Mutating a minibinder against an Arm DNA-binding domain

The starting design is a 73-residue minibinder that lays its first helix and second strand against its target, an Arm DNA-binding domain-containing protein from Hyphomicrobiales.

Target: MARHKLADSKIKSLTKPGVYGDGDGLYLRVQPSGSRSWVFIWRRFGTRREMGFGPYGSGSGHVSLAAARIKAEEARAIVGVGGEPYPHRSDH

Starting design: EIDIEVDISDDELDIALRLLESLMDYYEENGGDVDSAYINASNEDEYLLYFYFDDEGGDYSRVFKVRVRRRRR

Folding the sequences together gives this model.
Amino acid sequence: MARHKLADSKIKSLTKPGVYGDGDGLYLRVQPSGSRSWVFIWRRFGTRREMGFGPYGSGSGHVSLAAARIKAEEARAIVGVGGEPYPHRSDH
Amino acid sequence: EIDIEVDISDDELDIALRLLESLMDYYEENGGDVDSAYINASNEDEYLLYFYFDDEGGDYSRVFKVRVRRRRR
Repeated sequence: MARHKLADSKIKSLTKPGVYGDGDGLYLRVQPSGSRSWVFIWRRFGTRREMGFGPYGSGSGHVSLAAARIKAEEARAIVGVGGEPYPHRSDH
Repeated sequence: EIDIEVDISDDELDIALRLLESLMDYYEENGGDVDSAYINASNEDEYLLYFYFDDEGGDYSRVFKVRVRRRRR
């Protein structure tokens, strides 16, 4: 699975709402409002799961491309051993 | 190209995004590996949902277009 498909210049040029992969579960989600946020997506027992990493950006309170990749590696390690990368689930 | 017709207005683009993500789930349940997907408005009546797949194990992707017709207002 290829990784590191995104670049800051490409991200800044994305205008259409959608999800854009960096590889292996890491996506940038662009909302109709223009908001950009990181999501990590994986599947468990046929169910799509996702975890948000925060808004894309370089300022305080934002998550850079490099930071998002670090968060994705941490999440992959947890998912790879059958764990949950976040403290609780929103279902029930 | 897959044709889907739904009644959505210009201010319901969020619904089109929800449909896109639901279709992403469908494709992945059936062996697809969606690399990216986005909405493109092709004219006043339609949204096109583009899906790029990473199911070939490399940089090459396959594109599927899904047409979503919207109600004119």

The binder's second strand pairs with the target's edge, its D35, A37 and I39 making backbone hydrogen bonds to target G21, V19 and P17. Its helix supplies hydrophobic contacts and salt bridges. All structures and binding effects here come from computation, with none measured at the bench. Each step mutates the baseline, the best binder so far. Residues belong to the binder unless marked as the target's.

Step 1. Q: What does A37→I + Y38→A do? A: It is expected to reduce affinity sharply, and no reliable complex emerges. A37 pairs with target V19, while Y38 lies against target K16 and Y20. Crowding the strand pairing or losing the aromatic ring could each be responsible.

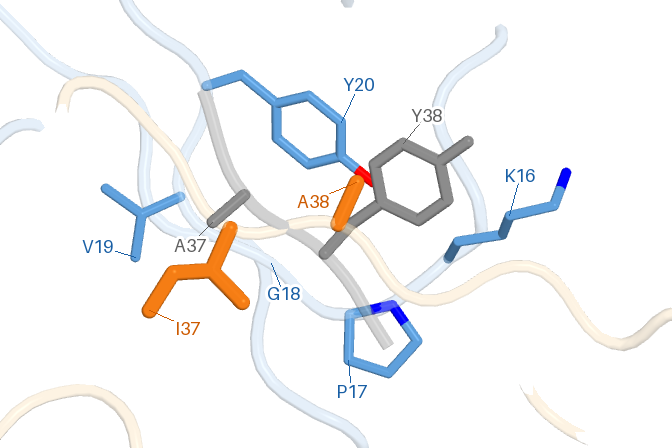
Y38→A and A37→I near target K16, V19 and Y20, with old side chains gray, new ones orange and target residues blue. Each close-up shows one of several predicted models, with close polar atoms joined by dashes; some don't hold up in repeat predictions, and the text doesn't count them.

Step 2. Q: How does D35→S + A37→I + D54→N fare? A: The modelled interaction gets much weaker, with no dependable placement. Both aspartates form salt bridges with target K5, which neutral replacements cannot keep. A37→I recurs, however, so lost charge need not be the cause.

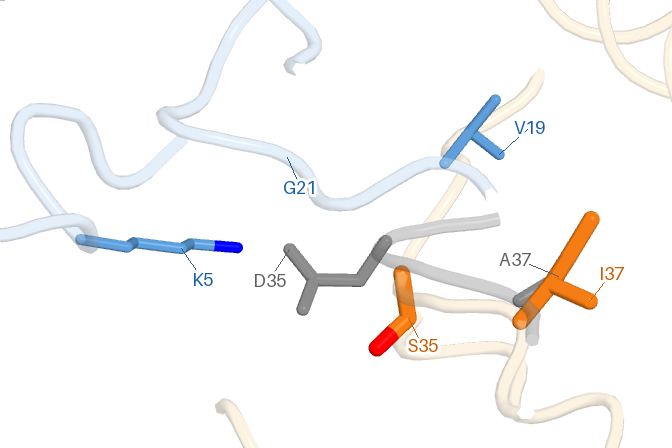
D35→S and A37→I, laid onto the earlier pose, near target K5, V19 and G21.

Step 3. Q: What about E21→S + Y38→F? A: This pair underperforms in silico, and its pose is uncertain. Serine gives up E21's salt bridge with target R29. Phenylalanine keeps the ring at 38 but drops the hydroxyl, and the two effects cannot be separated.

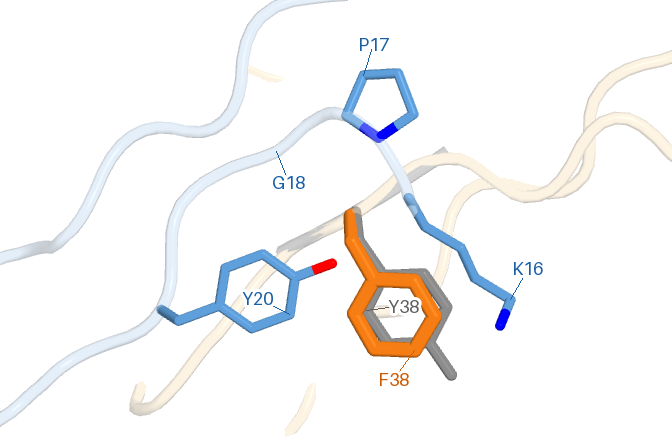
Y38→F near target K16 and Y20.

Step 4. Q: What follows from L17→Y + E21→M? A: The modelled interaction gets stronger, and both mutations enter the baseline. Y17 keeps leucine's contacts with target Q31 and P32 and also reaches target P17. M21 trades the bridge to target R29 for contact with target V19, and removes a negative charge near target E50. Broader hydrophobic coverage plausibly outweighs the lost bridge.

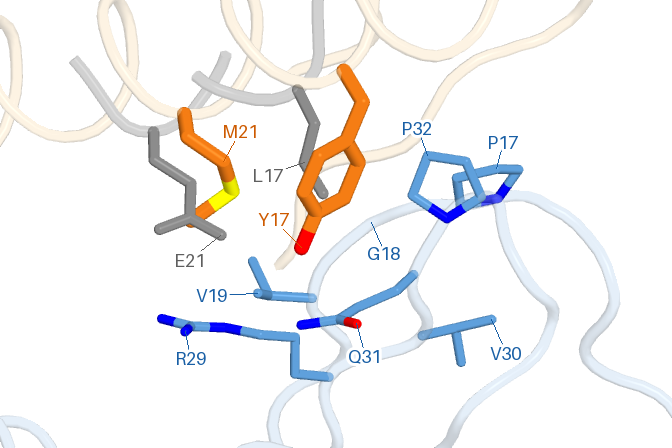
L17→Y and E21→M near target P17, V19, R29, Q31 and P32.

Step 5. Q: How does the binder respond to M24→L + D33→R + V34→A + D35→P? A: It underperforms badly in silico and finds no convincing position. In the baseline, M24 rests against target V19 and Y27, and V34's backbone bonds to that Y27. Proline at 35 lacks both the charge for target K5 and an amide hydrogen for strand pairing, making it one likely culprit.

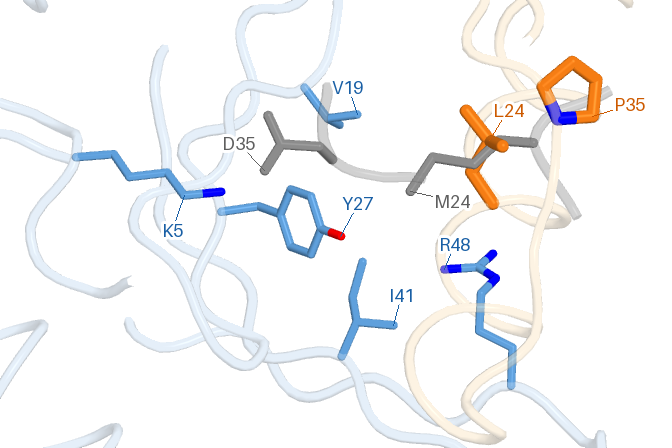
M24→L and D35→P, laid onto the earlier pose, near target K5, V19 and Y27.

Step 6. Q: What comes of L13→K + Y17→E? A: These mutations are expected to reduce affinity. E17 gains a salt bridge with target R29, and M24 reaches target I41. Yet both mutated positions lose target P17, and 17 also loses target Q31. Charged side chains seem poorly suited to this proline-lined patch.

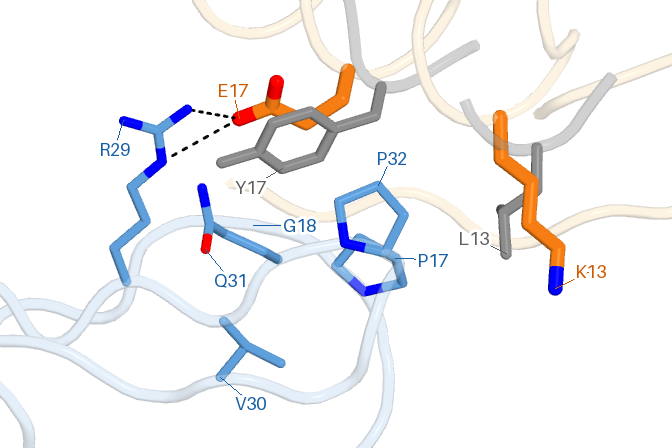
Y17→E and L13→K near target P17, R29, Q31 and P32.

Step 7. Q: Where does Y17→F + M24→Q + A37→M lead? A: To a far weaker modelled interaction, without a trustworthy pose. Position 17 loses its hydroxyl, 24 turns polar beside target V19 and Y27, and 37 grows within the paired strand. Any of these could contribute.

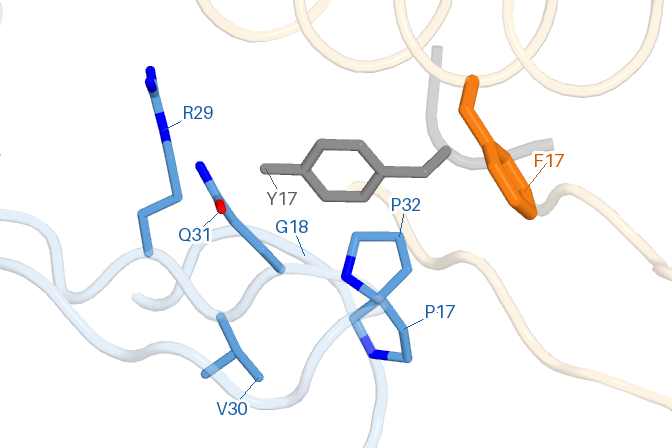
Y17→F, laid onto the earlier pose, near target P17, R29 and P32.

Step 8. Q: What is the effect of E29→S + I39→V + N40→E? A: The trio outperforms the baseline in silico and replaces it. E40 keeps its contact with target K16 and adds a salt bridge, a plausible source of the gain. V39 preserves the backbone bond to target P17, while S29 grazes target R48 as well as G46.

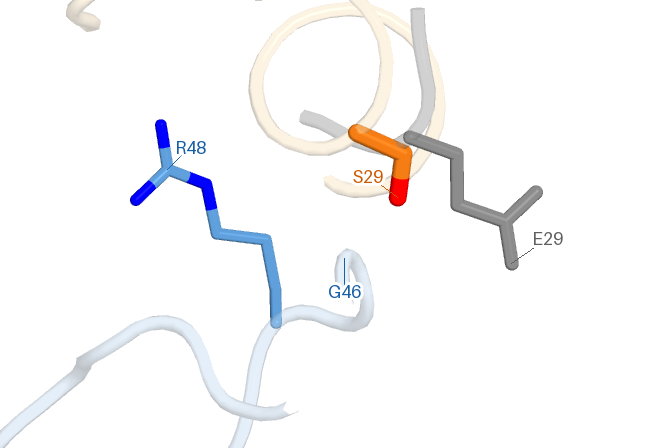
E29→S near target G46 and R48.

Step 9. Q: And L13→N + D25→G + S29→I? A: The modelled interaction weakens. N13 loses target P17 and only brushes target P32, and glycine at 25 may loosen the helix. Positions 25 and 29 have only marginal contacts before and after. D33 gains a salt bridge with target R43, while E28 loses a hydrogen bond to target Y27.

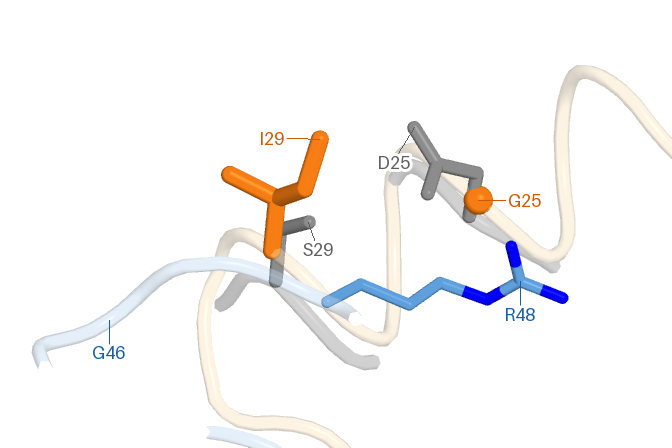
S29→I and D25→G near target G46 and R48.

Step 10. Q: What happens with E1→D + S42→K? A: The pair is expected to enhance affinity and is carried forward. Neither position makes lasting target contact, before or after. Elsewhere, E28 gains a backbone hydrogen bond to target R43, and E40 loses its bridge to target K16. The contacts do not explain this gain.

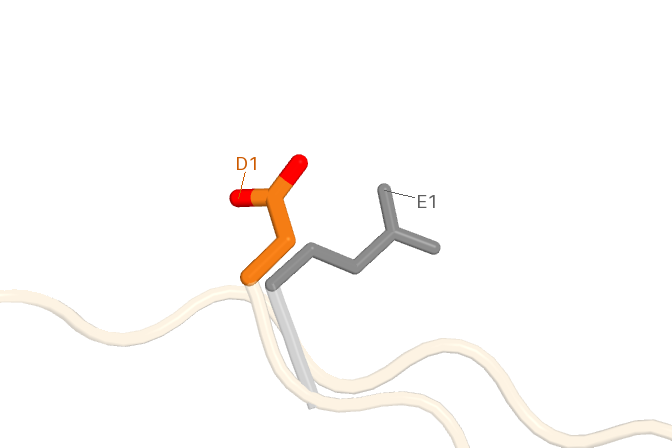
E1→D, with no target residue close enough to draw.

Step 11. Q: How does L13→Y + V39→I compare? A: It underperforms in silico. Both positions keep their partners, but Y17 leaves target P17 and P32 for target R29, perhaps displaced by the bulkier Y13. E28 also loses its bond to target R43. New contacts from M21 to target R48 and from D25 to target R43 apparently fail to compensate.

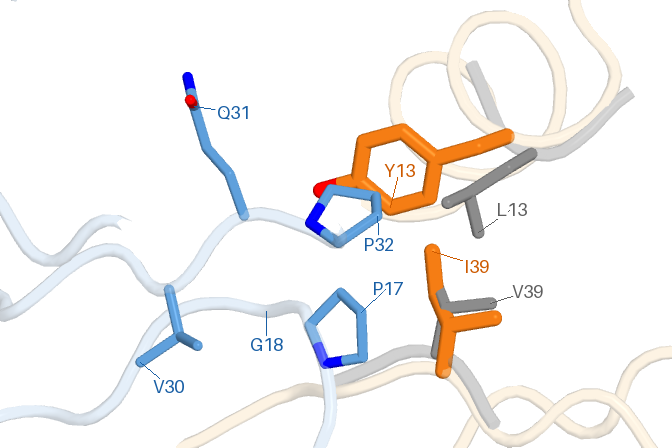
L13→Y and V39→I near target P17 and P32, with the old binder laid onto the new pose.

Step 12. Q: What does D14→Y + S36→V + A41→K + F64→L bring? A: A stronger modelled interaction, so all four join the baseline. V36 meets target Y20 as serine did, but is more hydrophobic and favors strands, which may help. Position 14 still only skims target P32, while 41 and 64 make no steady contact. D35 settles against target K5, though E28 loses its backbone bond to target R43 and its close contact with target R48.

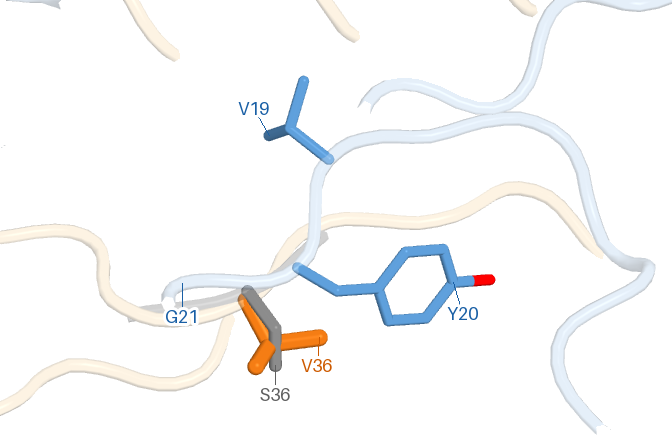
S36→V near target V19, Y20 and G21.

Step 13. Q: What results from M24→K + V34→I + V36→R + V39→D? A: The set is expected to reduce affinity greatly, and the binder cannot be placed reliably. It puts charges at 24 and 36, which lie against target V19, Y27 and Y20. Aspartate, a poor strand former, may also upset the pairing of 39 with target P17.

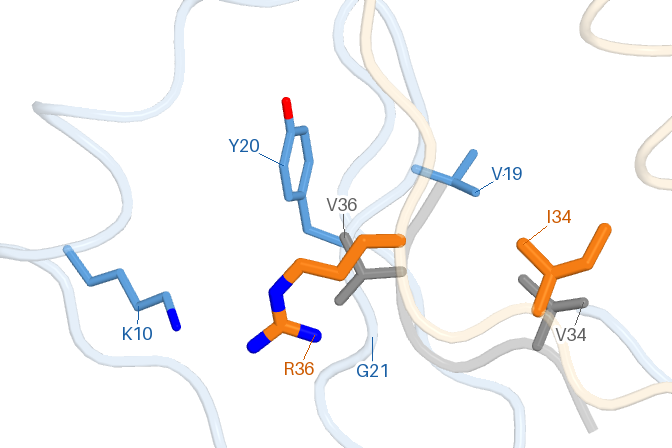
V36→R and V34→I, laid onto the earlier pose, near target K10, V19 and Y20.

Step 14. Q: How does L20→P + D33→K turn out? A: The modelled interaction gets far weaker. Position 33 still just grazes target M1, while 20 loses its light touch on target P17 and G18. Proline probably distorts the helix, since L13 loses both target prolines and Y17 loses target P17. This comes despite A16, Y17 and D25 gaining contacts with target P32, R29 and R43, respectively.

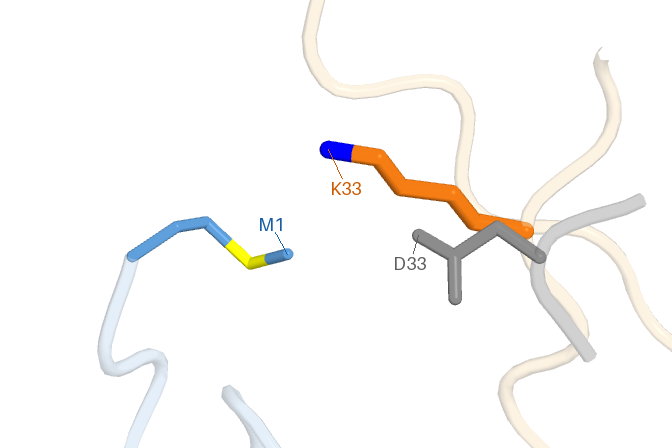
D33→K near target M1.

Step 15. Q: What of L20→Q + E28→P? A: It underperforms by a wide margin in silico, leaving no credible pose. Proline removes E28's salt bridge with target R48 and may disturb the helix. Glutamine replaces a leucine that has little target contact but could support the fold.

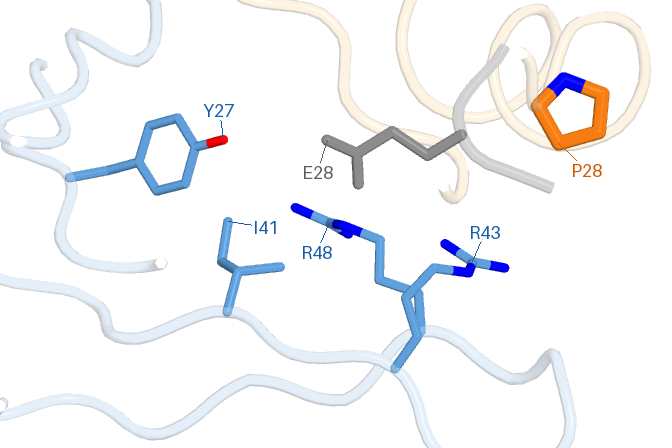
E28→P, laid onto the earlier pose, near target Y27, R43 and R48.

Step 16. Q: What does L13→V + Y17→H + L20→N + S29→T produce? A: A much weaker modelled interaction, with the placement unresolved. In the baseline, L13 and Y17 cover target P17 and P32, Y17 hydrogen-bonds to target R29, and S29 to target R43. Smaller side chains at 13 and 17 may leave the prolines exposed, though neither is tested alone.

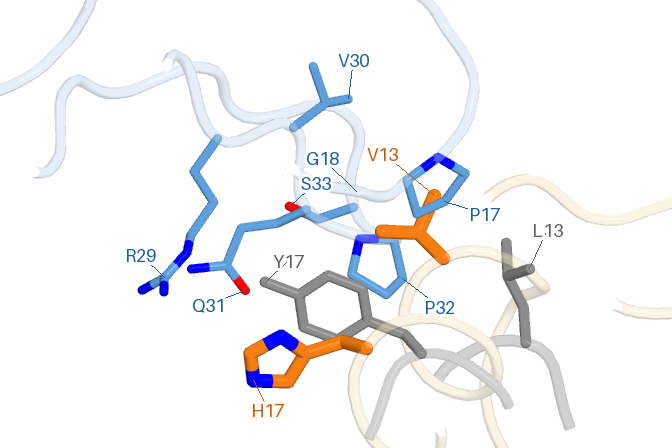
Y17→H and L13→V, laid onto the earlier pose, near target P17, R29 and P32.

The best design overall is the baseline from step 12, which combines steps 4, 8, 10 and 12. It far outperforms the starting design in silico, and its interface is predicted with confidence.

Final design: DIDIEVDISDDELYIAYRLLMSLMDYYESNGGDVDVAYVEKKNEDEYLLYFYFDDEGGDYSRVLKVRVRRRRR

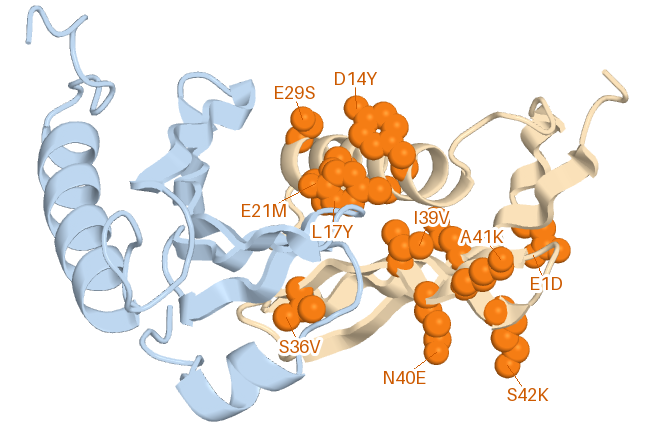
The final complex, with the target pale blue, the binder pale orange and side chains that differ from the start as orange spheres.

What does this target want from a binder? The predictions favor a strand whose backbone at 35, 37 and 39 pairs with target G21, V19 and P17. Along it, they favor small alanine at 37, valine at 36 and 39, and tyrosine at 38, with 36 and 38 against target Y20. Acids at 35 and 54 answer target K5, while E40 lies beside target K16.

On the helix, they favor leucine at 13 and tyrosine at 17 over the target prolines, and methionines at 21 and 24 against target V19, with 24 also meeting target Y27. Leucine stays at 20, E28 bridges to target R48, and S29 hydrogen-bonds to target R43.

The predictions disfavor proline in the helix or paired strand, bulk at 37, and charged or strongly polar replacements at 13, 20 and 24. They also disfavor trading coverage of the target prolines for a salt bridge. Because every step combines mutations, each preference for a single position remains an inference.